The target is a type II toxin-antitoxin system RelE/ParE family toxin from Actinomadura.

Target sequence: MPRSVRWLAAAWDQLQELPTEMFKDAQRVAGGLMADPCPQDAEPDPEIPDTFIIRTKLIVLFYRLSADEIDIAGVWPDS

Starting antibody Fv, numbered sequentially along each chain: VH: EVQLVQSGAEVKKPGASVKVSCKASGYTFTDYYMHWVRQAPGQGLEWMGRINLGLGETNYAQKFQGRVTMTRDTSISTAYMELSRLRSDDTAVYYCARSELRYWGQGTLVTVSS VL: QSVLTQPPSVSEAPRQRVTISCSGSSSINRNTPVHWYQQLPGKAPKLLIYYNKERPAGVSDRFSGSKSGTSASLAISGLQSEDEADYYCAAEDLILNKQVFGGGTKLTVL

Structure prediction before any mutation:
């Protein structure tokens, strides 16, 4: 059963401030996590369990993985 | 251009409540959060909480839980912060700020004195 | 408990360079971006640096930011008297879902 994707408050707030191409990239990355919650380019956070970071050419996306949900906890430009 | 214009200064007695307004313009009001931050005289910035302006969901700092209520009226693009059971150490300038705190209102001084 | 620690004051001579540190506690994620705010006397805070190092339009390139791990720095070069202000770092605690401010640093230009 695929997990649901949920944008936590801070991530939603950050998403709305992104330029259009970064906004689209963030939605693409988040959508892809439903099918593959642990893609090859996801790096685990060394200190926080079940927490992962994806860096694209445009953005950094910070998410938490549980049995039922993928919580997008942050998103910002990768510069 | 994004603008946040707050209501004017207030003088209150201990035990009363105050409701500060923040009128937004220059953007789609319901797409964003509004934060409330206060600053007591000579002190630093203190985050009070935030409200999802579209859904109305709130997230309050623990210190203010039970005394603060954040609301909005989407028809007039206005956010509100109400603080109840005021005491003298609630004297501060209260700010609204959008999103990642990029845009700030001008501040509203609330003075609580007997 | 989420904490951002700043020195309470710094000072330096005109035209020199100063740095202001901002250190996160272990409860703030190492990757969380840090923002910096300038507050001139009697004014609302103004965004100075966002996402560790980015400058909004209208902010002088004399202001720069950096971050390594849980430690962030604001640097101000070519100090001028109008730089005398309070400076705050801020970050979202993405685990506790709350905004955290540093205690603020008062800059004096001698």
């Amino acid at each position: 059963m695929p997990r649901s994707v949920r944008w936590l408050a801070a991530a939603w707030d950050q998403l709305q401030e992104l330029p259009t191409e970064m906004f689209k990239d963030a939605q693409r990355v988040a959508g892809g996590l439903m099918a593959d919650p642990c893609p090859q380019d996801a790096e685990p956070d060394p200190e926080i369990p079940d927490t992962f970071i994806i860096r694209t050419k445009l953005i950094v996306l910070f998410y938490r993985l549980s049995a039922d949900e993928i919580d997008i906890a942050g998103v910002w430009p990768d510069s | 251009e994004v603008q946040l214009v707050q209501s004017g200064a207030e003088v209150k007695k201990p035990g009363a409540s105050v409701k500060v307004s923040c009128k937004a313009s220059g953007y789609t009001f319901t797409d964003y959060y509004m934060h409330w931050v206060r600053q007591a005289p000579g002190q630093g910035l203190e985050w009070m909480g935030r409200i999802n302006l579209g859904l109305g969901e709130t997230n309050y700092a623990q210190k203010f839980q039970g005394r603060v209520t954040m609301t909005r009226d989407t028809s007039i693009s206005t956010a509100y912060m109400e603080l109840s059971r005021l005491r003298s150490d609630d004297t501060a300038v209260y700010y609204c700020a959008r999103s990642e705190l990029r845009y700030w209102g001008q501040g509203t001084l609330v003075t609580v004195s007997s | 408990q989420s904490v951002l620690t700043q020195p309470p004051s710094v000072s330096e001579a005109p035209r020199q360079r100063v740095t202001i540190s901002c250190s996160g506690s272990s409860s703030i994620n190492r990757n969380t971006p840090v923002h910096w705010y300038q507050q001139l006397p009697g004014k609302a805070p103004k965004l100075l640096i966002y996402y560790n190092k980015e400058r909004p339009a209208g902010v002088s390139d004399r202001f720069s930011g950096s971050k390594s791990g849980t430690s962030a720095s604001l640097a101000i070069s070519g100090l001028q008297s109008e730089d005398e202000a309070d400076y705050y770092c801020a970050a979202e605690d993405l685990i506790l879902n709350k905004q955290v401010f540093g205690g603020g640093t008062k800059l004096t230009v001698l």

All structures here are computed, and every verdict on binding comes from assessing those models, not from measurement.

The first mutant pairs heavy-chain S99K with light-chain K53Q, and it ranks worse than the starting design. Originally, heavy-chain Ser99 rests against the target's Glu17, and light-chain Lys53 against its Ser79. A lysine near a glutamate sounds attractive, but the mutant cannot be placed reliably on the target, so neither swap can be singled out. The starting design remains the current lead.

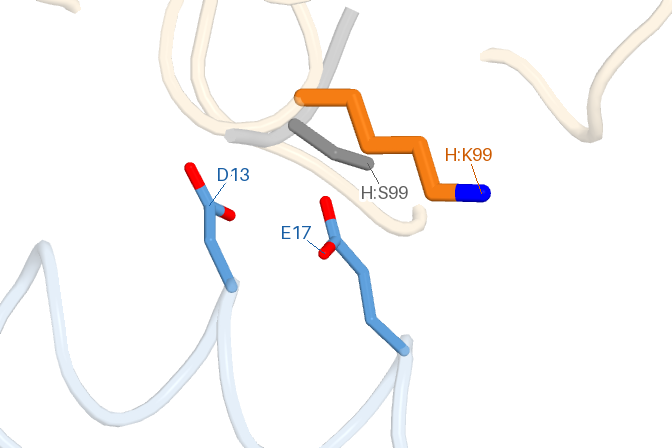
Heavy-chain S99K near target Asp13 and Glu17, with the old side chain in gray, the new one in orange and target residues in blue. The close-ups each come from a single predicted structure, whose polar contacts are dashed; some don't hold up in repeat predictions, and the text doesn't count them.

Heavy-chain Y33F, light-chain N31D and light-chain Y51Q together are predicted to be strongly deleterious. In the current lead, Tyr33 covers target Ala9, Trp12 and Asp13, Asn31 touches target Ile53 and hydrogen-bonds to Arg55, and Tyr51 lies against target Trp76 and Pro77. The mutant has no trustworthy pose. Losing the ring at 51 is one plausible cause, though the swaps cannot be separated.

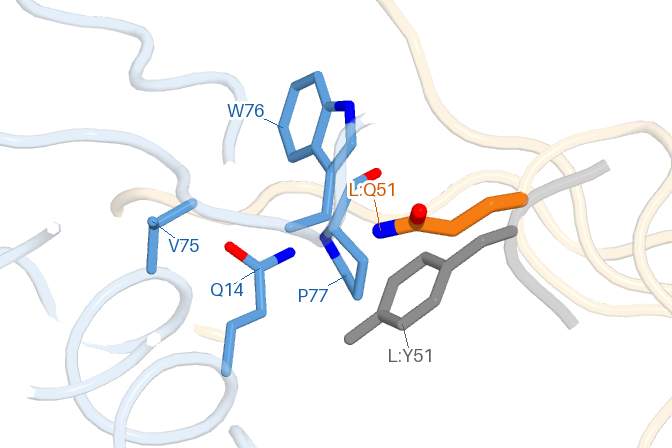
Light-chain Y51Q, overlaid on the earlier pose, with target Gln14, Val75, Trp76 and Pro77.

Light-chain N29T is predicted to be neutral and is not kept. Asn29 hydrogen-bonds to target Asp45 and touches Ile48 and Phe62, whereas threonine makes no lasting contact. Neighbours may compensate: light-chain Ser26 gains a hydrogen bond to target Glu47, and light-chain Asn31 reaches Phe62.

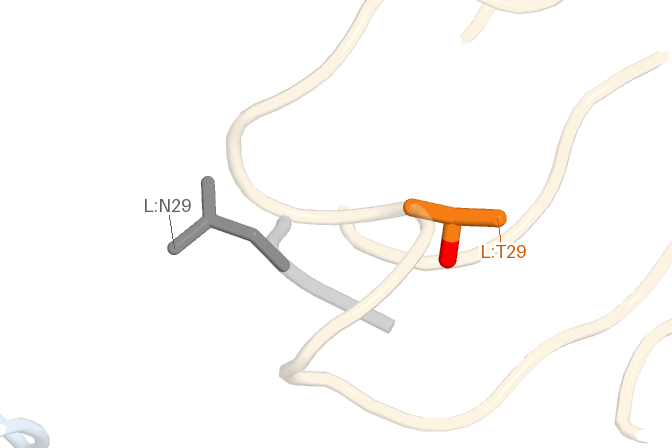
Light-chain N29T, with the old binder overlaid on the new pose and no target residue near enough to draw.

With heavy-chain Y32N, predicted affinity hardly moves, and the current lead stands. Tyrosine leans on target Gln16, while the smaller asparagine only grazes that helix. Heavy-chain Tyr27 and the backbone at 31 and 33 gain hydrogen bonds to the helix, but heavy-chain Arg98 loses its salt bridge to target Glu17. The changes seem to cancel.

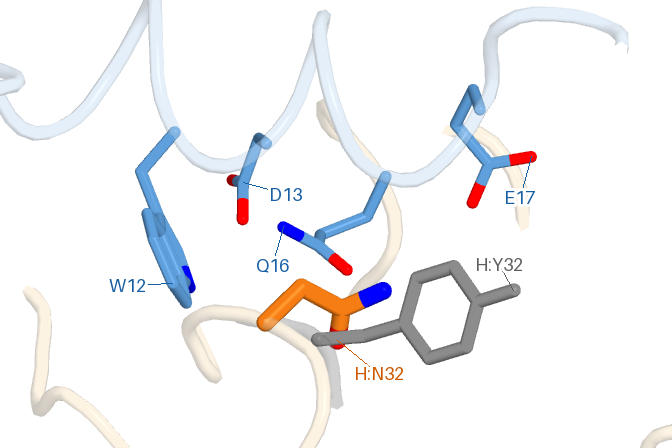
Heavy-chain Y32N beside target Trp12, Asp13, Gln16 and Glu17.

Predicted affinity falls sharply when light-chain L94D is combined with light-chain N97I. Leu94 sits against target Phe62 and Trp76, with its backbone hydrogen-bonded to Arg64, and Asn97 brushes target Ala9 and Ala10. No dependable pose emerges for the mutant. Pressing a carboxylate against aromatic rings is probably costly, although the isoleucine may contribute too.

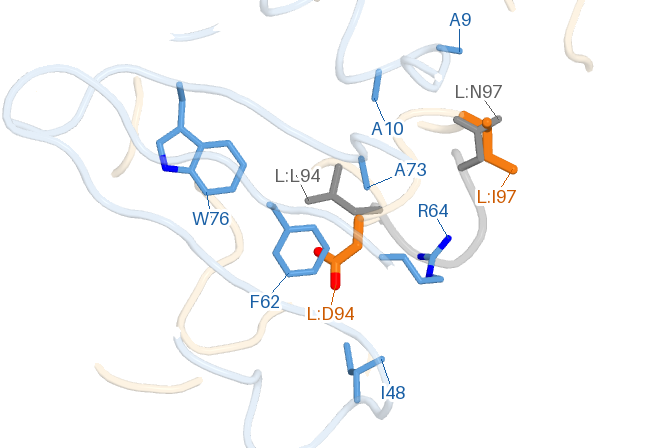
Light-chain L94D and N97I, overlaid on the earlier pose, with target Ala9, Ala10, Phe62, Arg64 and Trp76.

Light-chain T32R with light-chain Y51M is predicted to weaken binding. Both positions face target Trp76, which Thr32 skims and Tyr51 contacts along with Pro77. The mutant's placement is uncertain, but a bulky arginine and the missing ring could each disturb this patch.

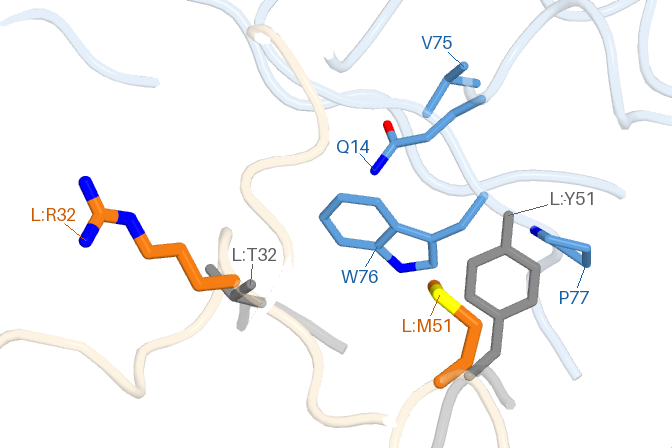
Light-chain Y51M and T32R, overlaid on the earlier pose, near target Trp76 and Pro77.

On its own, light-chain Y51L ranks worse than the current lead. It too leaves the pose unresolved, and here a single swap is responsible. Since leucine is also hydrophobic, target Trp76 and Pro77 seem to need something more from tyrosine, perhaps its broad, flat ring. That reading also fits the glutamine and methionine mutants.

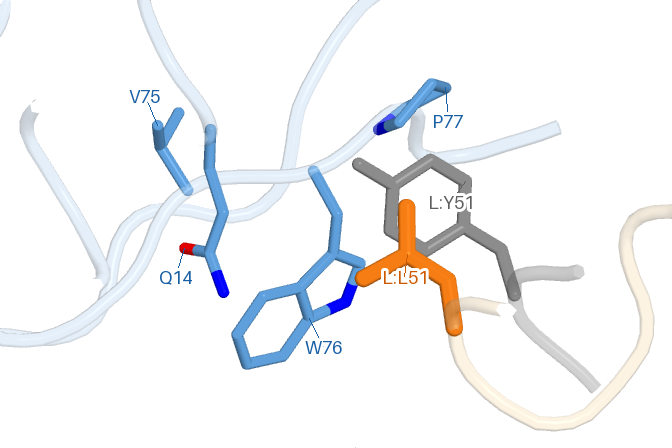
Light-chain Y51L with target Gln14, Val75, Trp76 and Pro77.

Light-chain Q99K is predicted to be beneficial and becomes the current lead. Neither glutamine nor lysine keeps any contact with the target. However, nearby light-chain Asn97 gains a hydrogen bond to the backbone of target Ala10, so the effect may be indirect, through the positioning of CDR-L3.

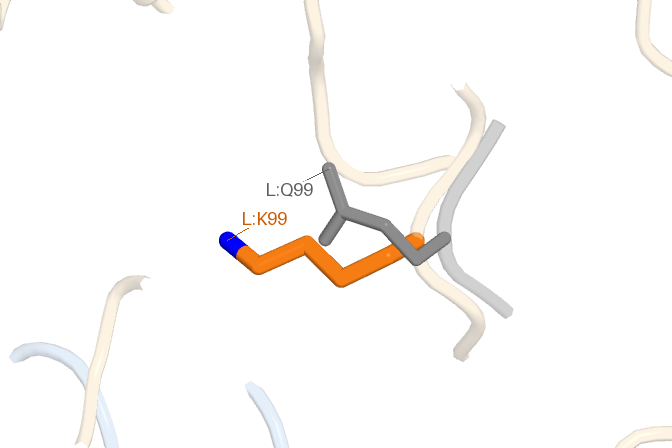
Light-chain Q99K, with no target residue close enough to show.

Light-chain I95P leaves predicted binding about where it was and is set aside. Proline rests on target Ile48, which isoleucine only brushes in the current lead. Meanwhile, heavy-chain His35, Arg50 and Ser99 lose their polar bonds to target Asp13, as the backbone at 31 and 33 bonds to Trp12 and Asp13, and Ser99 to Glu17. The exchange brings no evident net gain.

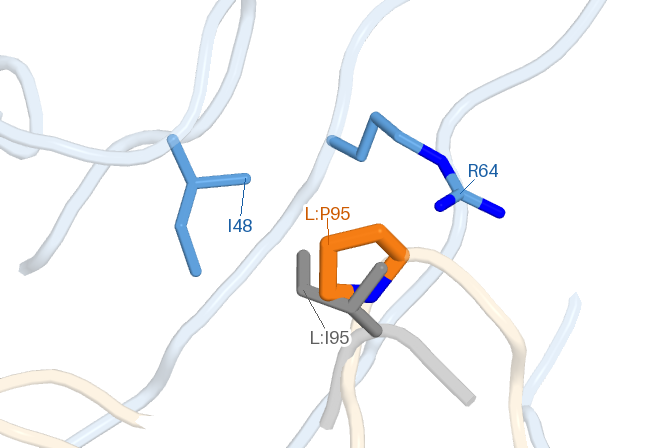
Light-chain I95P beside target Ile48 and Arg64.

For heavy-chain L55N with light-chain T32A, the predicted effect is positive, and both swaps carry forward. Position 55 stays clear of the target, and alanine gives up threonine's faint contact with target Trp76. The heavy chain gains the same hydrogen bonds seen with I95P, while His35 and Arg50 release target Asp13 and Arg98 releases Glu17. These contacts do not explain the improvement.

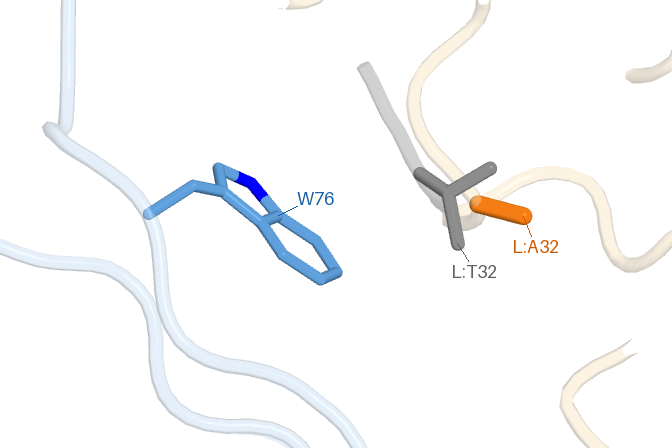
Light-chain T32A next to target Trp76.

Predicted affinity rises with light-chain N97Q, which becomes the current lead. Asparagine only skims target Leu8, Ala9 and Ala10. Glutamine, one methylene longer, settles against Leu8 and Ala10 and hydrogen-bonds to the target backbone at Ala9, Ala10 and Ala73. Small side chains such as alanine leave backbone accessible, and the extra reach probably lets the amide use it. Heavy-chain His35, Arg50 and Arg98 also regain their bonds to target Asp13 and Glu17, replacing the alternative set.

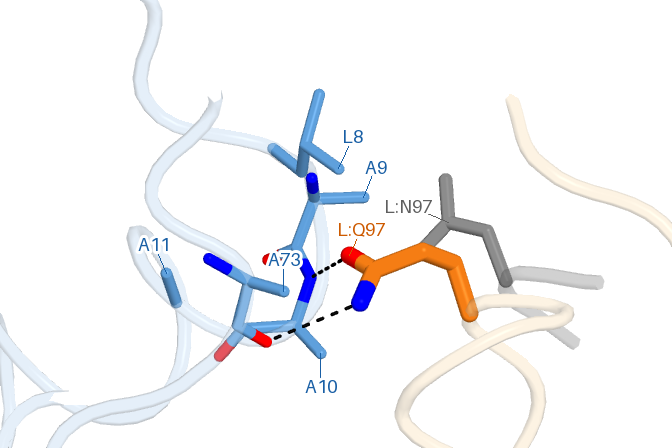
Light-chain N97Q among target Leu8, Ala9, Ala10, Ala11 and Ala73.

Light-chain L94H ranks far worse. Leucine's contacts with target Phe62 and Trp76 vanish as the pose shifts, leaving histidine grazing target Gln27. Heavy-chain Arg50 also loses target Ala9, and Glu100 loses its contact with Gln14 and a backbone hydrogen bond to Asp13. Like aspartate, histidine may be too polar for this aromatic patch.

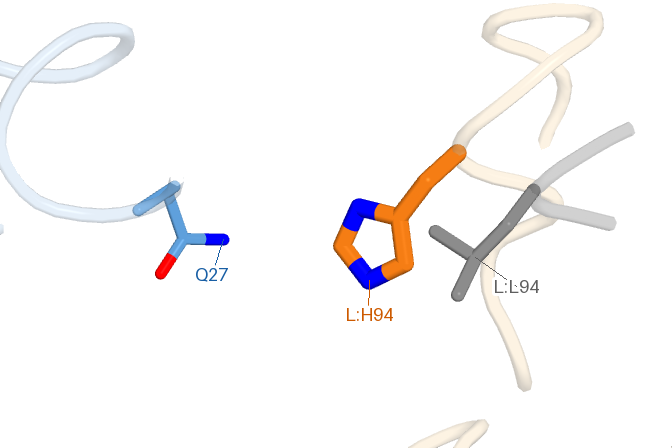
Light-chain L94H near target Gln27, with the old binder overlaid on the new pose.

The predicted effect of light-chain L94I is neutral, so leucine stays. Isoleucine keeps target Phe62 and Trp76 and adds Ala73. Elsewhere, heavy-chain Arg50 gains target Ala10 and light-chain Lys53 loses Ser79. Position 94 seems to need aliphatic bulk, with some freedom in its branching.

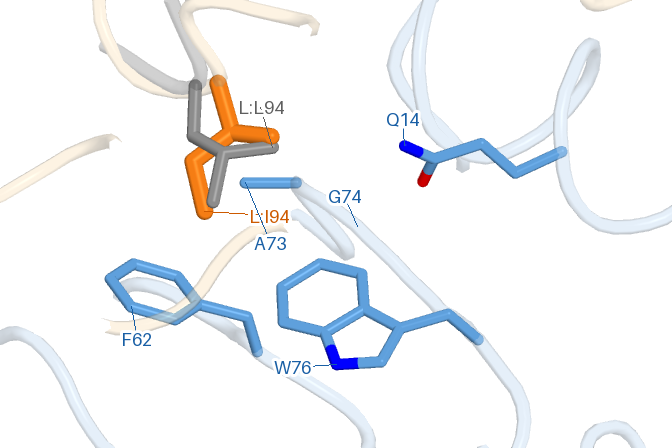
Light-chain L94I with target Phe62, Ala73, Gly74 and Trp76.

Light-chain R30F is predicted to weaken binding severely. Arginine forms a salt bridge with target Glu47, which phenylalanine cannot do, and the ring is modelled against target Pro2 instead. Heavy-chain Arg50 also loses target Ala9. The charge pair probably helps anchor CDR-L1 to this acidic loop.

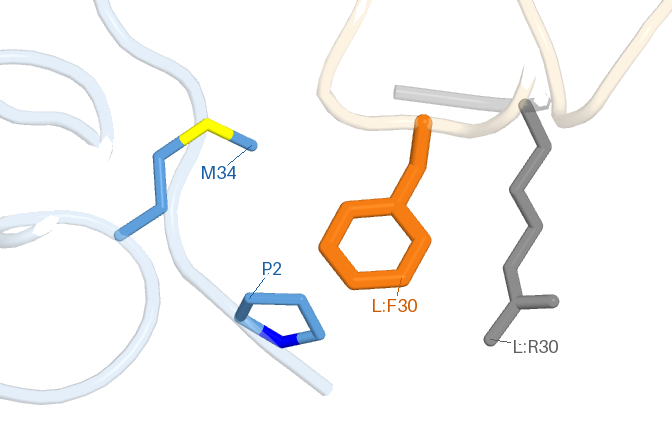
Light-chain R30F near target Pro2 and Met34, with the old binder overlaid on the new pose.

A mutant carrying heavy-chain Y33F, heavy-chain E100L and light-chain E54K ranks better and becomes the current lead. Phe33 keeps target Trp12 and Asp13 but loses Ala9. Glu100 had a backbone hydrogen bond to target Asp13, yet also held its negative charge close to that residue. Leucine gives up the bond, removes the like charge and lies against target Glu17. Lys54 reaches target Pro77, where glutamate only brushed Ser79. Relief of repulsion is an appealing explanation, but no swap is tested alone.

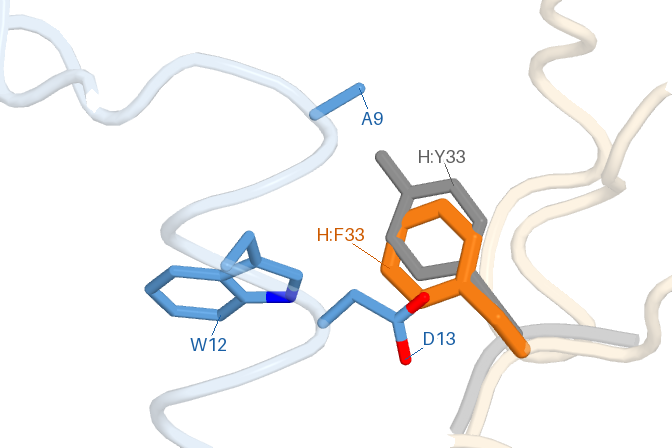
Heavy-chain Y33F with target Ala9, Trp12 and Asp13.

Heavy-chain F33Y, light-chain N29I and light-chain R30V together have a negative predicted effect. Tyrosine recovers target Ala9, but Ile29 and Val30 make no stable contact. Gone are Asn29's interactions with target Asp45, Ile48 and Phe62, and Arg30's salt bridge to Glu47. Given the earlier single swaps at 29 and 30, losing the arginine is the likeliest cause.

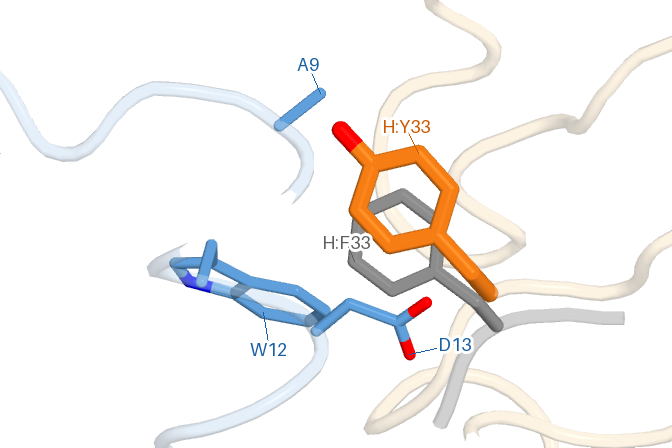
Heavy-chain F33Y with target Ala9, Trp12 and Asp13.

Heavy-chain R50K with heavy-chain N52T is predicted to be highly deleterious. Arg50 touches target Ala10 and forms a salt bridge with Asp13, whereas lysine merely grazes Ala9 and Ala10. Thr52 loses asparagine's slight contact with target Trp12. Heavy-chain His35 also releases Asp13, and Tyr32 leaves Gln16 and Glu17. Arginine's reach and forked tip may matter beyond its charge, although N52T could share the blame.

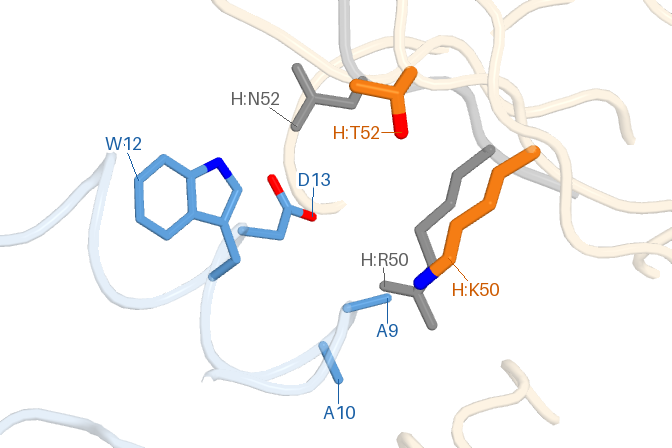
Heavy-chain R50K and N52T near target Ala9, Ala10, Trp12 and Asp13.

The best design overall carries heavy-chain Y33F, L55N and E100L with light-chain T32A, E54K, N97Q and Q99K. It ranks far better than the start, and its interface is predicted with confidence.

Final sequence: VH: EVQLVQSGAEVKKPGASVKVSCKASGYTFTDYFMHWVRQAPGQGLEWMGRINLGNGETNYAQKFQGRVTMTRDTSISTAYMELSRLRSDDTAVYYCARSLLRYWGQGTLVTVSS VL: QSVLTQPPSVSEAPRQRVTISCSGSSSINRNAPVHWYQQLPGKAPKLLIYYNKKRPAGVSDRFSGSKSGTSASLAISGLQSEDEADYYCAAEDLILQKKVFGGGTKLTVL

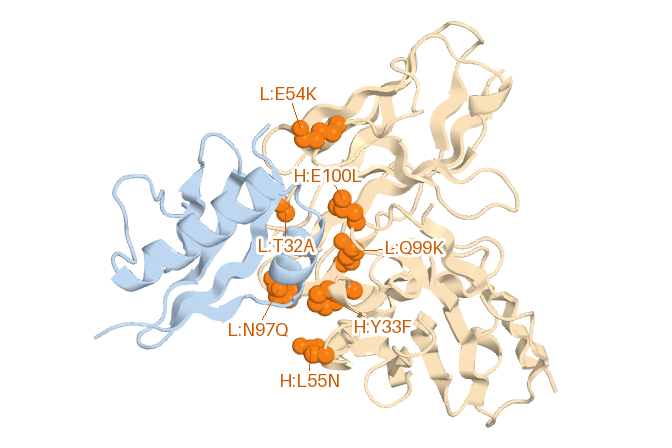
The whole final complex, with the target in pale blue, the binder in pale orange and side chains that differ from the start as orange spheres.

Along the target's helix, the predictions favor positive and hydrogen-bonding partners for the acidic residues: heavy-chain Arg50, His35 and Ser99 for Asp13, and Arg98 for Glu17. They also favor an aromatic ring at heavy-chain 33 over target Trp12 and, more tentatively, an uncharged residue at heavy-chain 100. At light-chain 97, they favor glutamine reaching the target backbone at Ala9, Ala10 and Ala73.

Against target Phe62, Trp76 and Pro77, the models prefer leucine or isoleucine at light-chain 94 and tyrosine at light-chain 51. Target Glu47 is best met by arginine at light-chain 30. Light-chain 29 and 95 and heavy-chain 32 each tolerate the single swap tried there. The changes to avoid, on these predictions, are polar residues at light-chain 94, loss of the ring at light-chain 51, hydrophobic replacements for light-chain Arg30 and, probably, lysine in place of heavy-chain Arg50.